Side-chain replacements in a nanobody against UPF0102 protein AVW16_08550

The target is UPF0102 protein AVW16_08550 from Neisseriales.

Target sequence: MKANARGRPYEDAAVALLTRAGLTLCARNWHCRGGEIDLVMRDGATWVFVEVRQRRSAAFGGALESINESKCRKLRHAAAVFLMDHGIDAPCRIDAVLFEGDAPPKWLKNIVA

Starting nanobody, numbered sequentially along the chain: EVQLVESGGGLVQAGGSLRLFCAASGFSVEDYVVAWLRQAPGKRREWVAYIADDGDTGYADSVRDRFTISRDNAKNTVSLQMNSLKPEDTAIYFCAALELLFIPSTPVFKPTAHWGQGTQVTVSS

Predicted starting complex, target first:
Amino acid sequence: MKANARGRPYEDAAVALLTRAGLTLCARNWHCRGGEIDLVMRDGATWVFVEVRQRRSAAFGGALESINESKCRKLRHAAAVFLMDHGIDAPCRIDAVLFEGDAPPKWLKNIVA
Amino acid sequence: EVQLVESGGGLVQAGGSLRLFCAASGFSVEDYVVAWLRQAPGKRREWVAYIADDGDTGYADSVRDRFTISRDNAKNTVSLQMNSLKPEDTAIYFCAALELLFIPSTPVFKPTAHWGQGTQVTVSS
Repeated sequence: MKANARGRPYEDAAVALLTRAGLTLCARNWHCRGGEIDLVMRDGATWVFVEVRQRRSAAFGGALESINESKCRKLRHAAAVFLMDHGIDAPCRIDAVLFEGDAPPKWLKNIVA
Repeated sequence: EVQLVESGGGLVQAGGSLRLFCAASGFSVEDYVVAWLRQAPGKRREWVAYIADDGDTGYADSVRDRFTISRDNAKNTVSLQMNSLKPEDTAIYFCAALELLFIPSTPVFKPTAHWGQGTQVTVSS
């Protein structure tokens, strides 16, 4: 397992949320030398690369919830590498699942455009 | 305009070495995932090696420990050093820059690649 053990309960919860919504888990904690992808899912024919994030407070999270341009670039590149490495010629998107304290998780679709 | 031009192919004896170059224009190689692929006669195109924007590299199992991909940002080139060549390495080698094209109406990304013309590598036994 390559995942940080501190983050595994949140990743498990994200998988449960997404699979209940009809997505299929394909890989966890995939990494290439150009980046890391927390979850790789499928939504029908569309591949969904999922960033799992956590925070303790909404008051602080606004500035820190934003994925900066450098992270967006790395996520796009990691997704492209995954698709190339697996010979996949199909649409994809990048989503996030956010955990804030004890609140229900938020699933944000298409966080990188 | 995005352009990739491969060079360095040729005829070489088995066990020999060859260095391929991929010269880019219209973009900086350090901003993209750049890959080498190859297609042997009668076979489907297969990936060989890639170098990502942060310099990380990956190799297909068939070429691991024999091929080395590298990037020269000053010359805007990516190269593939191929050692211990085998007849099975005979193929047209292509350079590609990988891009995810955003399609707003759906909205999803579509993976695309910008390809070079290819350079022939022939390894004689």

All structures here are modelled, and the effects on binding are estimates that no experiment has tested.

The first mutant changes V to Y at position 33 in CDR1 and is predicted to impair binding. The valine rests against target H77, and with tyrosine the nanobody has no reliable placement. The large ring probably does not fit against this target helix, so valine stays.

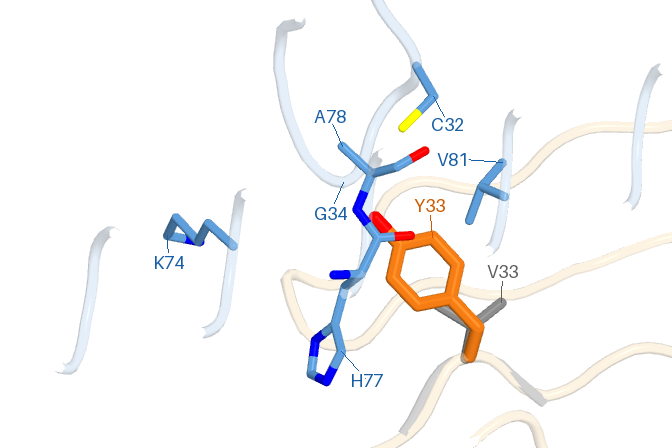
V to Y at position 33, overlaid on the earlier pose near target H77 and V81, with the old side chain gray, the new one orange and target residues blue. Here and below, any dashes link polar atoms that lie close in one sampled model; the description keeps to bonds found in a majority of the models.

Combining V to K at position 33 with D to F at position 56 in CDR2 also underperforms the starting design in silico. Binder V33 and D56 originally touch target H77 and G34, respectively, and the mutant gives no dependable complex. Position 33 may again resist a longer side chain, but either replacement could be responsible.

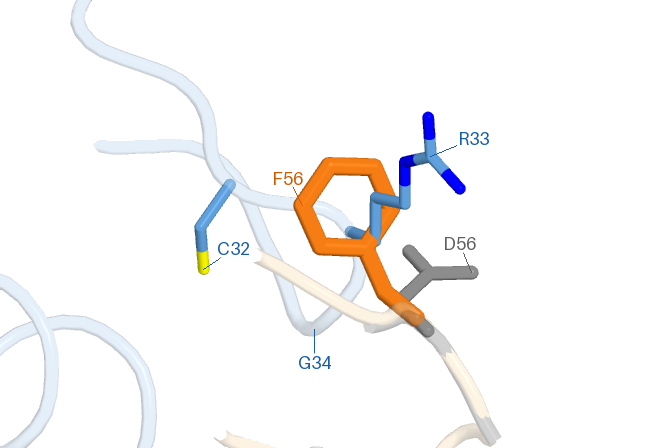
D to F at position 56, overlaid on the earlier pose beside target C32, R33 and G34.

With I to D at position 103 in CDR3, the modelled interaction gets much stronger. Neither residue makes a lasting target contact, so direct contacts do not explain the gain. Elsewhere, binder V33, W47 and Y50 pick up target A80, W30 and H77, respectively, while binder L100 leaves target R76. Aspartate may alter the loop's shape or complement the target's net positive charge. This becomes the best design so far, and D103 is carried forward.

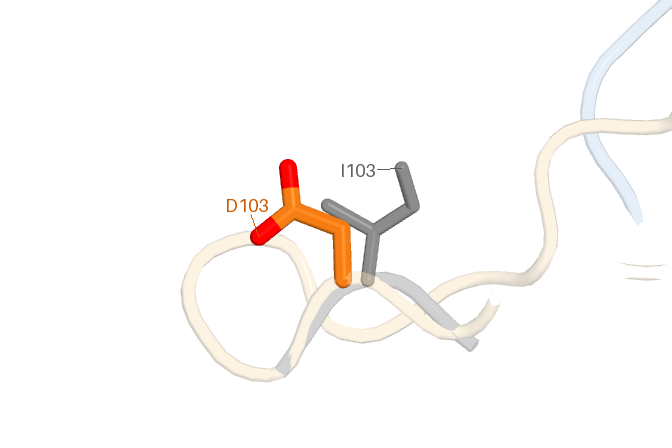
I to D at position 103, with no target residue near enough to draw.

Replacing F with T at position 109 and P with V at position 111, both in CDR3, is strongly disfavored by the calculation. Binder F109 shares a backbone hydrogen bond with target C92 and lies against C92, V112 and A113, while binder P111 sits on target L83 and A90. The mutant cannot be placed with confidence, plausibly because it gives up both a broad aromatic surface and proline's restraint on the loop.

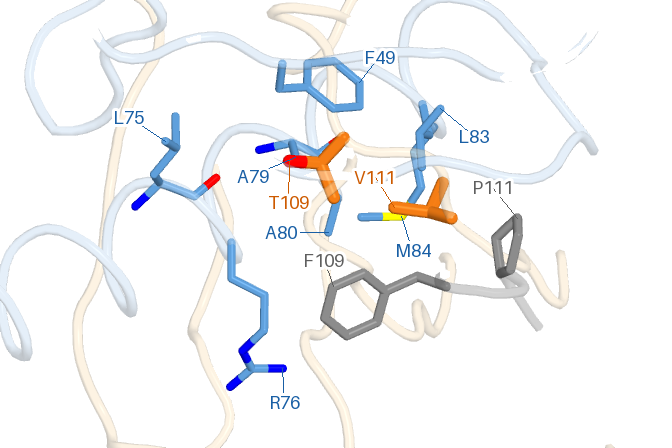
F to T at position 109 and P to V at position 111, overlaid on the earlier pose near target R76, A79, A80 and L83.

Changing D to G at position 56 is expected to reduce affinity sharply. In the best design so far, this aspartate forms a salt bridge with target K74 and a hydrogen bond with target H77. Glycine offers neither side-chain interaction and may also loosen CDR2, which could explain why no convincing pose emerges.

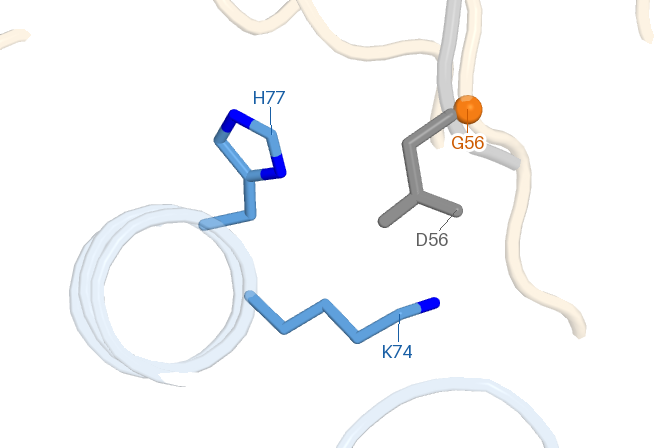
D to G at position 56, overlaid on the earlier pose beside target K74 and H77.

The next mutant pairs A to N at position 52 in CDR2 with P to L at position 107 in CDR3, and predicted binding is essentially unchanged. Asparagine touches target H77 as alanine does, and residue 107 goes from grazing target N110 to making a backbone hydrogen bond with it. Binder D53 gains a salt bridge to target R73, while binder W47 trades target W30 and C32 for M84 and a hydrogen bond to D85. Gains and losses appear to cancel, and neither replacement is kept.

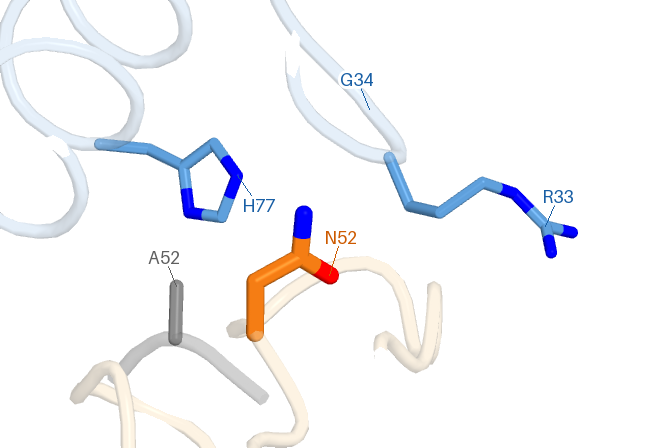
A to N at position 52, with target R33, G34 and H77.

Together, D to G at position 54 in CDR2 and P to K at position 111 make the modelled interaction much weaker. Binder D54 normally pairs with target R73, and the proline covers target L83 and A90. The mutant has no trustworthy pose. Removing the salt bridge and bringing a charge to a nonpolar patch could each be costly.

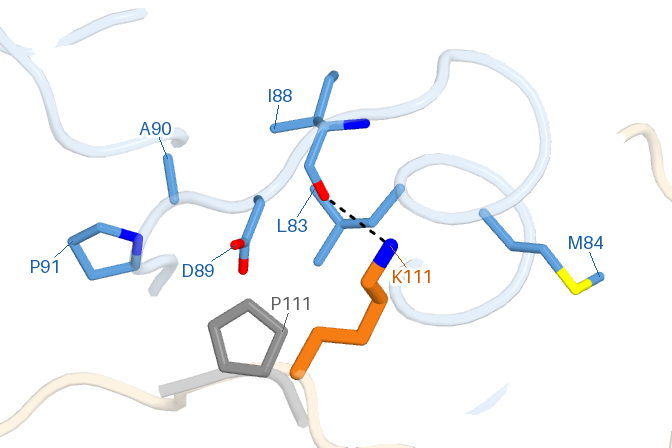
P to K at position 111, with target L83, M84, A90 and P91.

A replacement of T with I at position 112 in CDR3 is disfavored by the calculation. Neither side chain consistently reaches the target, but binder W47 and Y50 lose target W30 and H77, respectively, and binder D53 loses a salt bridge to target R76. The effect seems indirect, and the best design so far is unchanged.

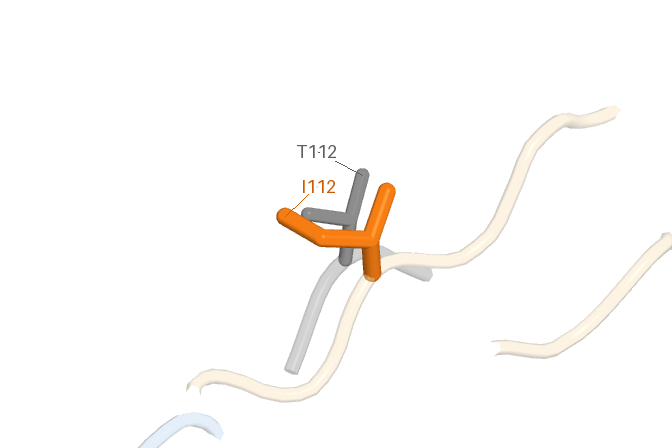
T to I at position 112, with no target residue within drawing range.

Going from D to Q at position 54 is predicted to impair binding severely. The salt bridge to target R73 disappears, the neutral glutamine lies against target H77, and the nanobody shifts. Binder Y50 now meets target M84 and D85, while binder V33 and L37 lose target A80 and M84. The negative charge probably helps hold the whole interface in register.

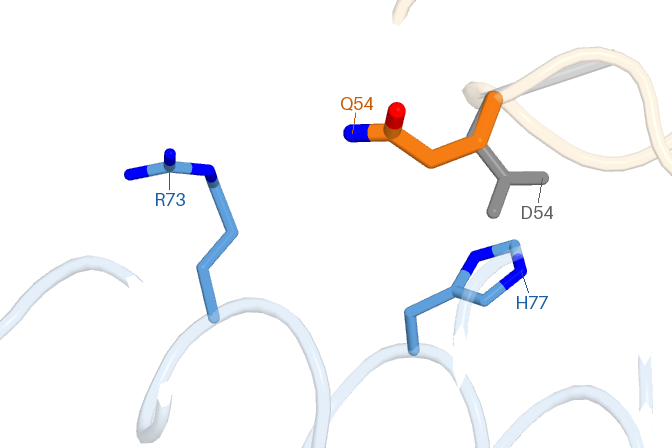
D to Q at position 54 near target R73 and H77, with the old binder overlaid on the new pose.

The CDR3 mutant with F to S at position 102 and F to L at position 109 underperforms by a wide margin in silico. Both original rings touch target A113, and binder F109 also covers target C92 and V112. Without them the binding mode is uncertain, suggesting that this patch needs aromatic bulk, though the two replacements cannot be separated.

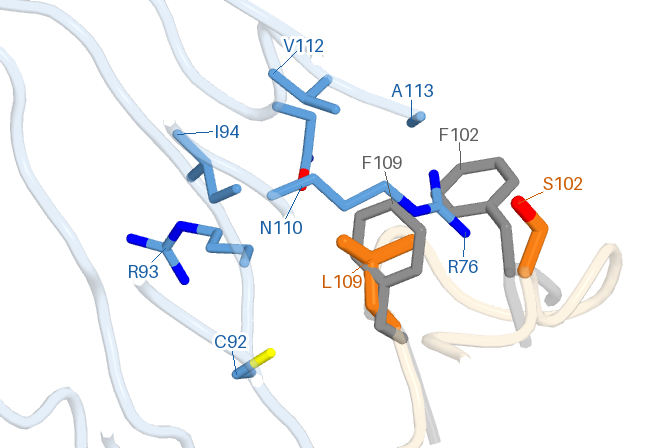
F to L at position 109 and F to S at position 102, with target C92, N110, V112 and A113.

Affinity is expected to fall steeply with Y to N at position 50 and G to S at position 58, both in CDR2. The tyrosine lies across target H77 and V81, whereas the glycine only brushes target R33. No reliable complex results. The ring has more contact to lose, but this pair alone cannot assign the blame.

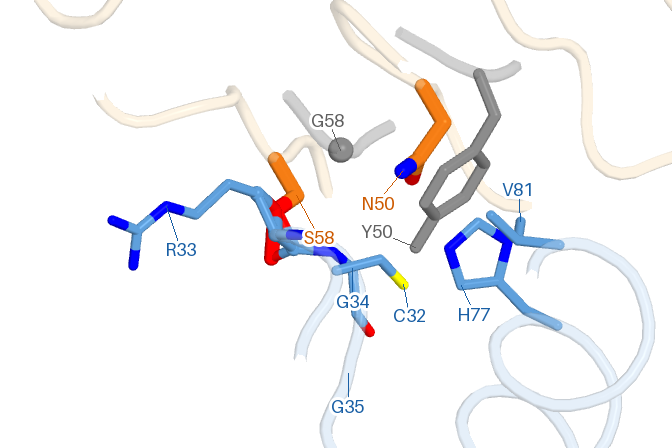
Y to N at position 50 and G to S at position 58, with target R33, H77 and V81.

Changing D to Y at position 53 in CDR2 greatly weakens the modelled interaction. Aspartate makes a salt bridge with target R76 and a hydrogen bond with target H77, while tyrosine merely leans on H77. The nanobody moves and gives up contacts at target W30, A80 and M84. A compact polar group apparently suits this spot better than a bulky ring.

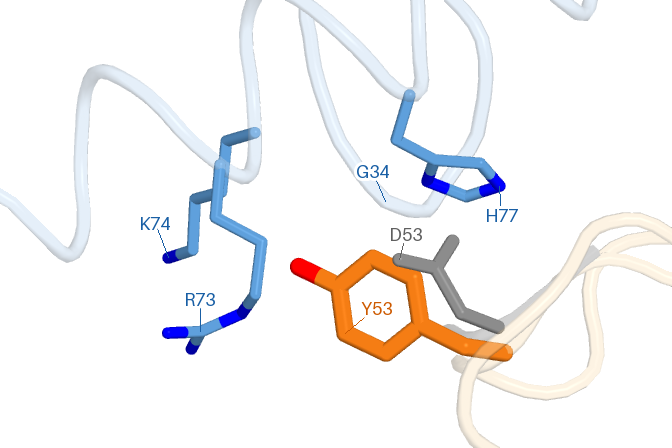
D to Y at position 53 near target R73, K74 and H77, with the old binder overlaid on the new pose.

On its own, Y to N at position 50 is strongly disfavored by the calculation. Asparagine only skims target R33 and V81, in place of the ring's packing against H77 and V81. New contacts elsewhere, including a salt bridge from binder D54 to target K74, do not compensate. This replacement is therefore enough for a large predicted loss without the serine at position 58.

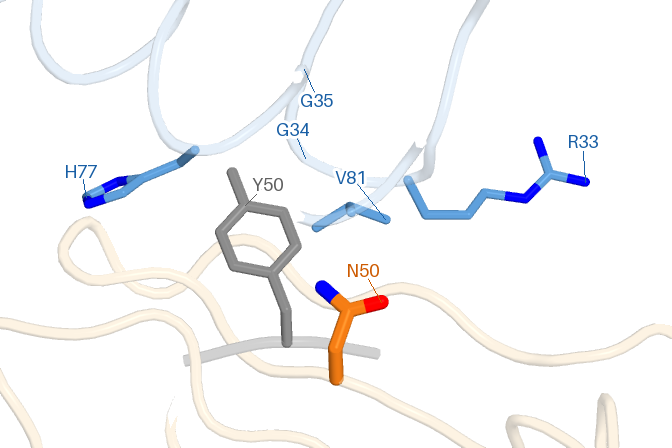
Y to N at position 50, with target R33, G34, H77 and V81.

In CDR3, L to M at position 98 together with P to G at position 107 is predicted to impair binding greatly. Methionine keeps leucine's contacts with target A80 and M84 and adds L83, and glycine gains a backbone hydrogen bond to target N110. The contacts thus fail to explain the result. One possibility is that both replacements add flexibility, making the loop costlier to order.

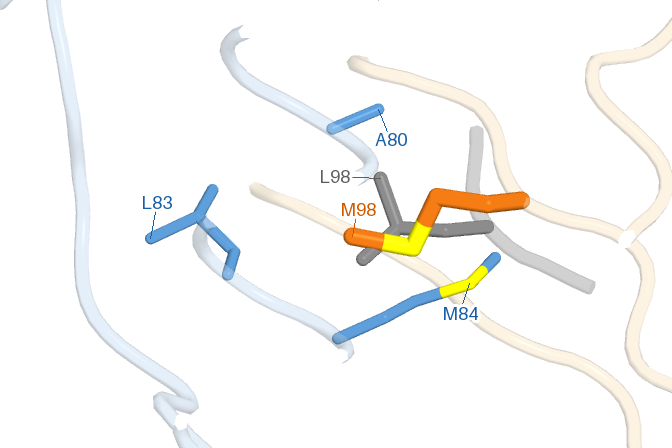
L to M at position 98, with target A80, L83 and M84.

A mutant carrying A to G at position 35 in CDR1 and Y to K at position 50 underperforms badly in silico. Alanine's methyl group touches target M84, and the tyrosine covers target H77 and V81. With the methyl gone and a flexible, charged chain in place of the ring, the pose is unreliable, perhaps from lost packing at either site.

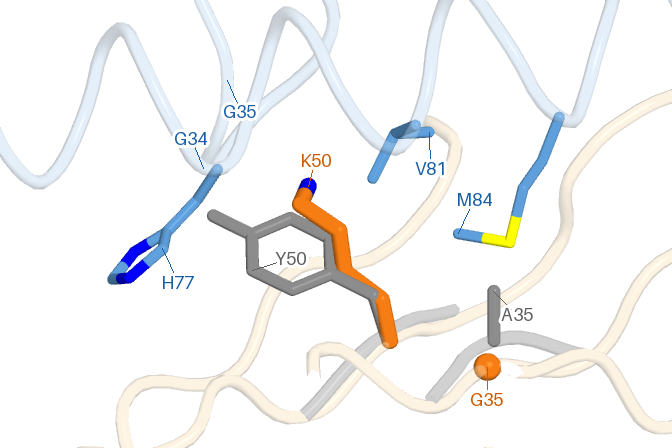
Y to K at position 50 and A to G at position 35, overlaid on the earlier pose near target H77, V81 and M84.

The single replacement of Y with Q at position 50 is expected to reduce affinity markedly. Although longer than asparagine, glutamine yields no well-defined complex. The surface around target H77 and V81 seems to prefer a broad ring to any of the polar side chains tried here.

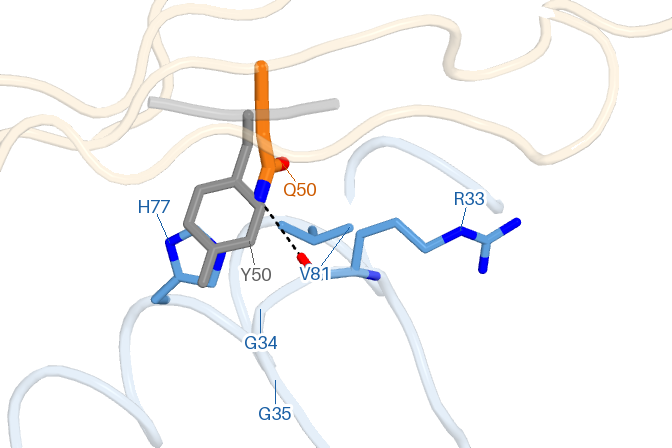
Y to Q at position 50, overlaid on the earlier pose near target R33, H77 and V81.

Combining F to W at position 102 with T to I at position 112 is predicted to improve binding. Tryptophan keeps the contact with target A113 and extends to target N110, while isoleucine still has no steady partner. Binder Y50 again loses target H77, and binder D53 its salt bridge to target R76. Since the isoleucine alone is disfavored, the larger ring probably supplies the gain, although tryptophan is not tested alone. Both replacements are kept.

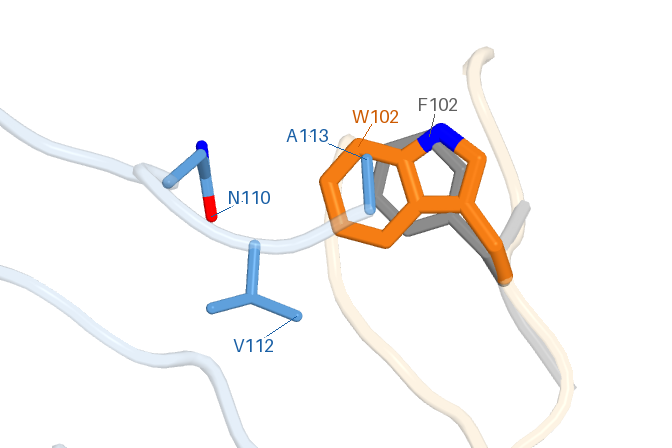
F to W at position 102, with target N110, V112 and A113.

This mutant is the best overall, carrying F to W at position 102, I to D at position 103 and T to I at position 112. It far outperforms the starting design in silico, and its interface is modelled with confidence.

Final nanobody: EVQLVESGGGLVQAGGSLRLFCAASGFSVEDYVVAWLRQAPGKRREWVAYIADDGDTGYADSVRDRFTISRDNAKNTVSLQMNSLKPEDTAIYFCAALELLWDPSTPVFKPIAHWGQGTQVTVSS

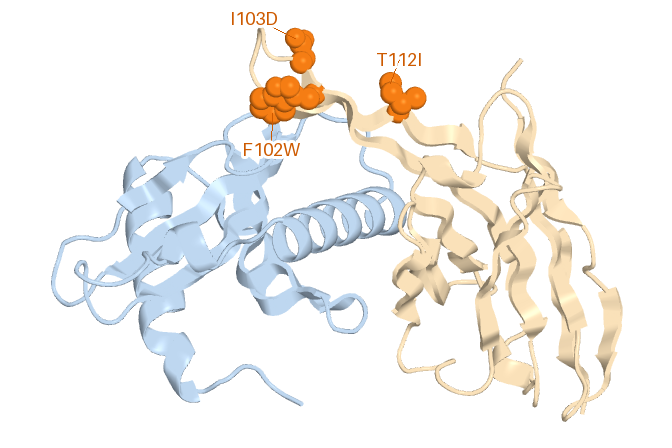
The whole final complex, with the target pale blue, the binder pale orange and the side chains that differ from the start as orange spheres.

The predictions favor a binder that covers the nonpolar helix face at target A80, V81, L83 and M84. Binder V33, A35, L37 and L98 supply small or aliphatic side chains there, W47 and Y50 supply aromatic rings, and P111 spans target L83 and A90. Toward the basic end of that helix, they favor aspartates in CDR2, with binder D53 hydrogen bonding to target H77 and binder D54 and D56 pairing with target R73 and K74.

In CDR3, the calculation prefers aromatic residues against the target's C-terminal patch, with binder F109 on target C92, V112 and A113 and binder W102 on target N110 and A113. It also strongly prefers aspartate to isoleucine at binder position 103, despite the lack of a steady contact. On the binder, the predictions argue against a bulky residue at position 33, an amide in place of the ring at 50, and the loss of any of the aspartates at 53, 54 and 56. Replacing L98, F109 or P111 also looks risky, though that evidence comes only from double mutants.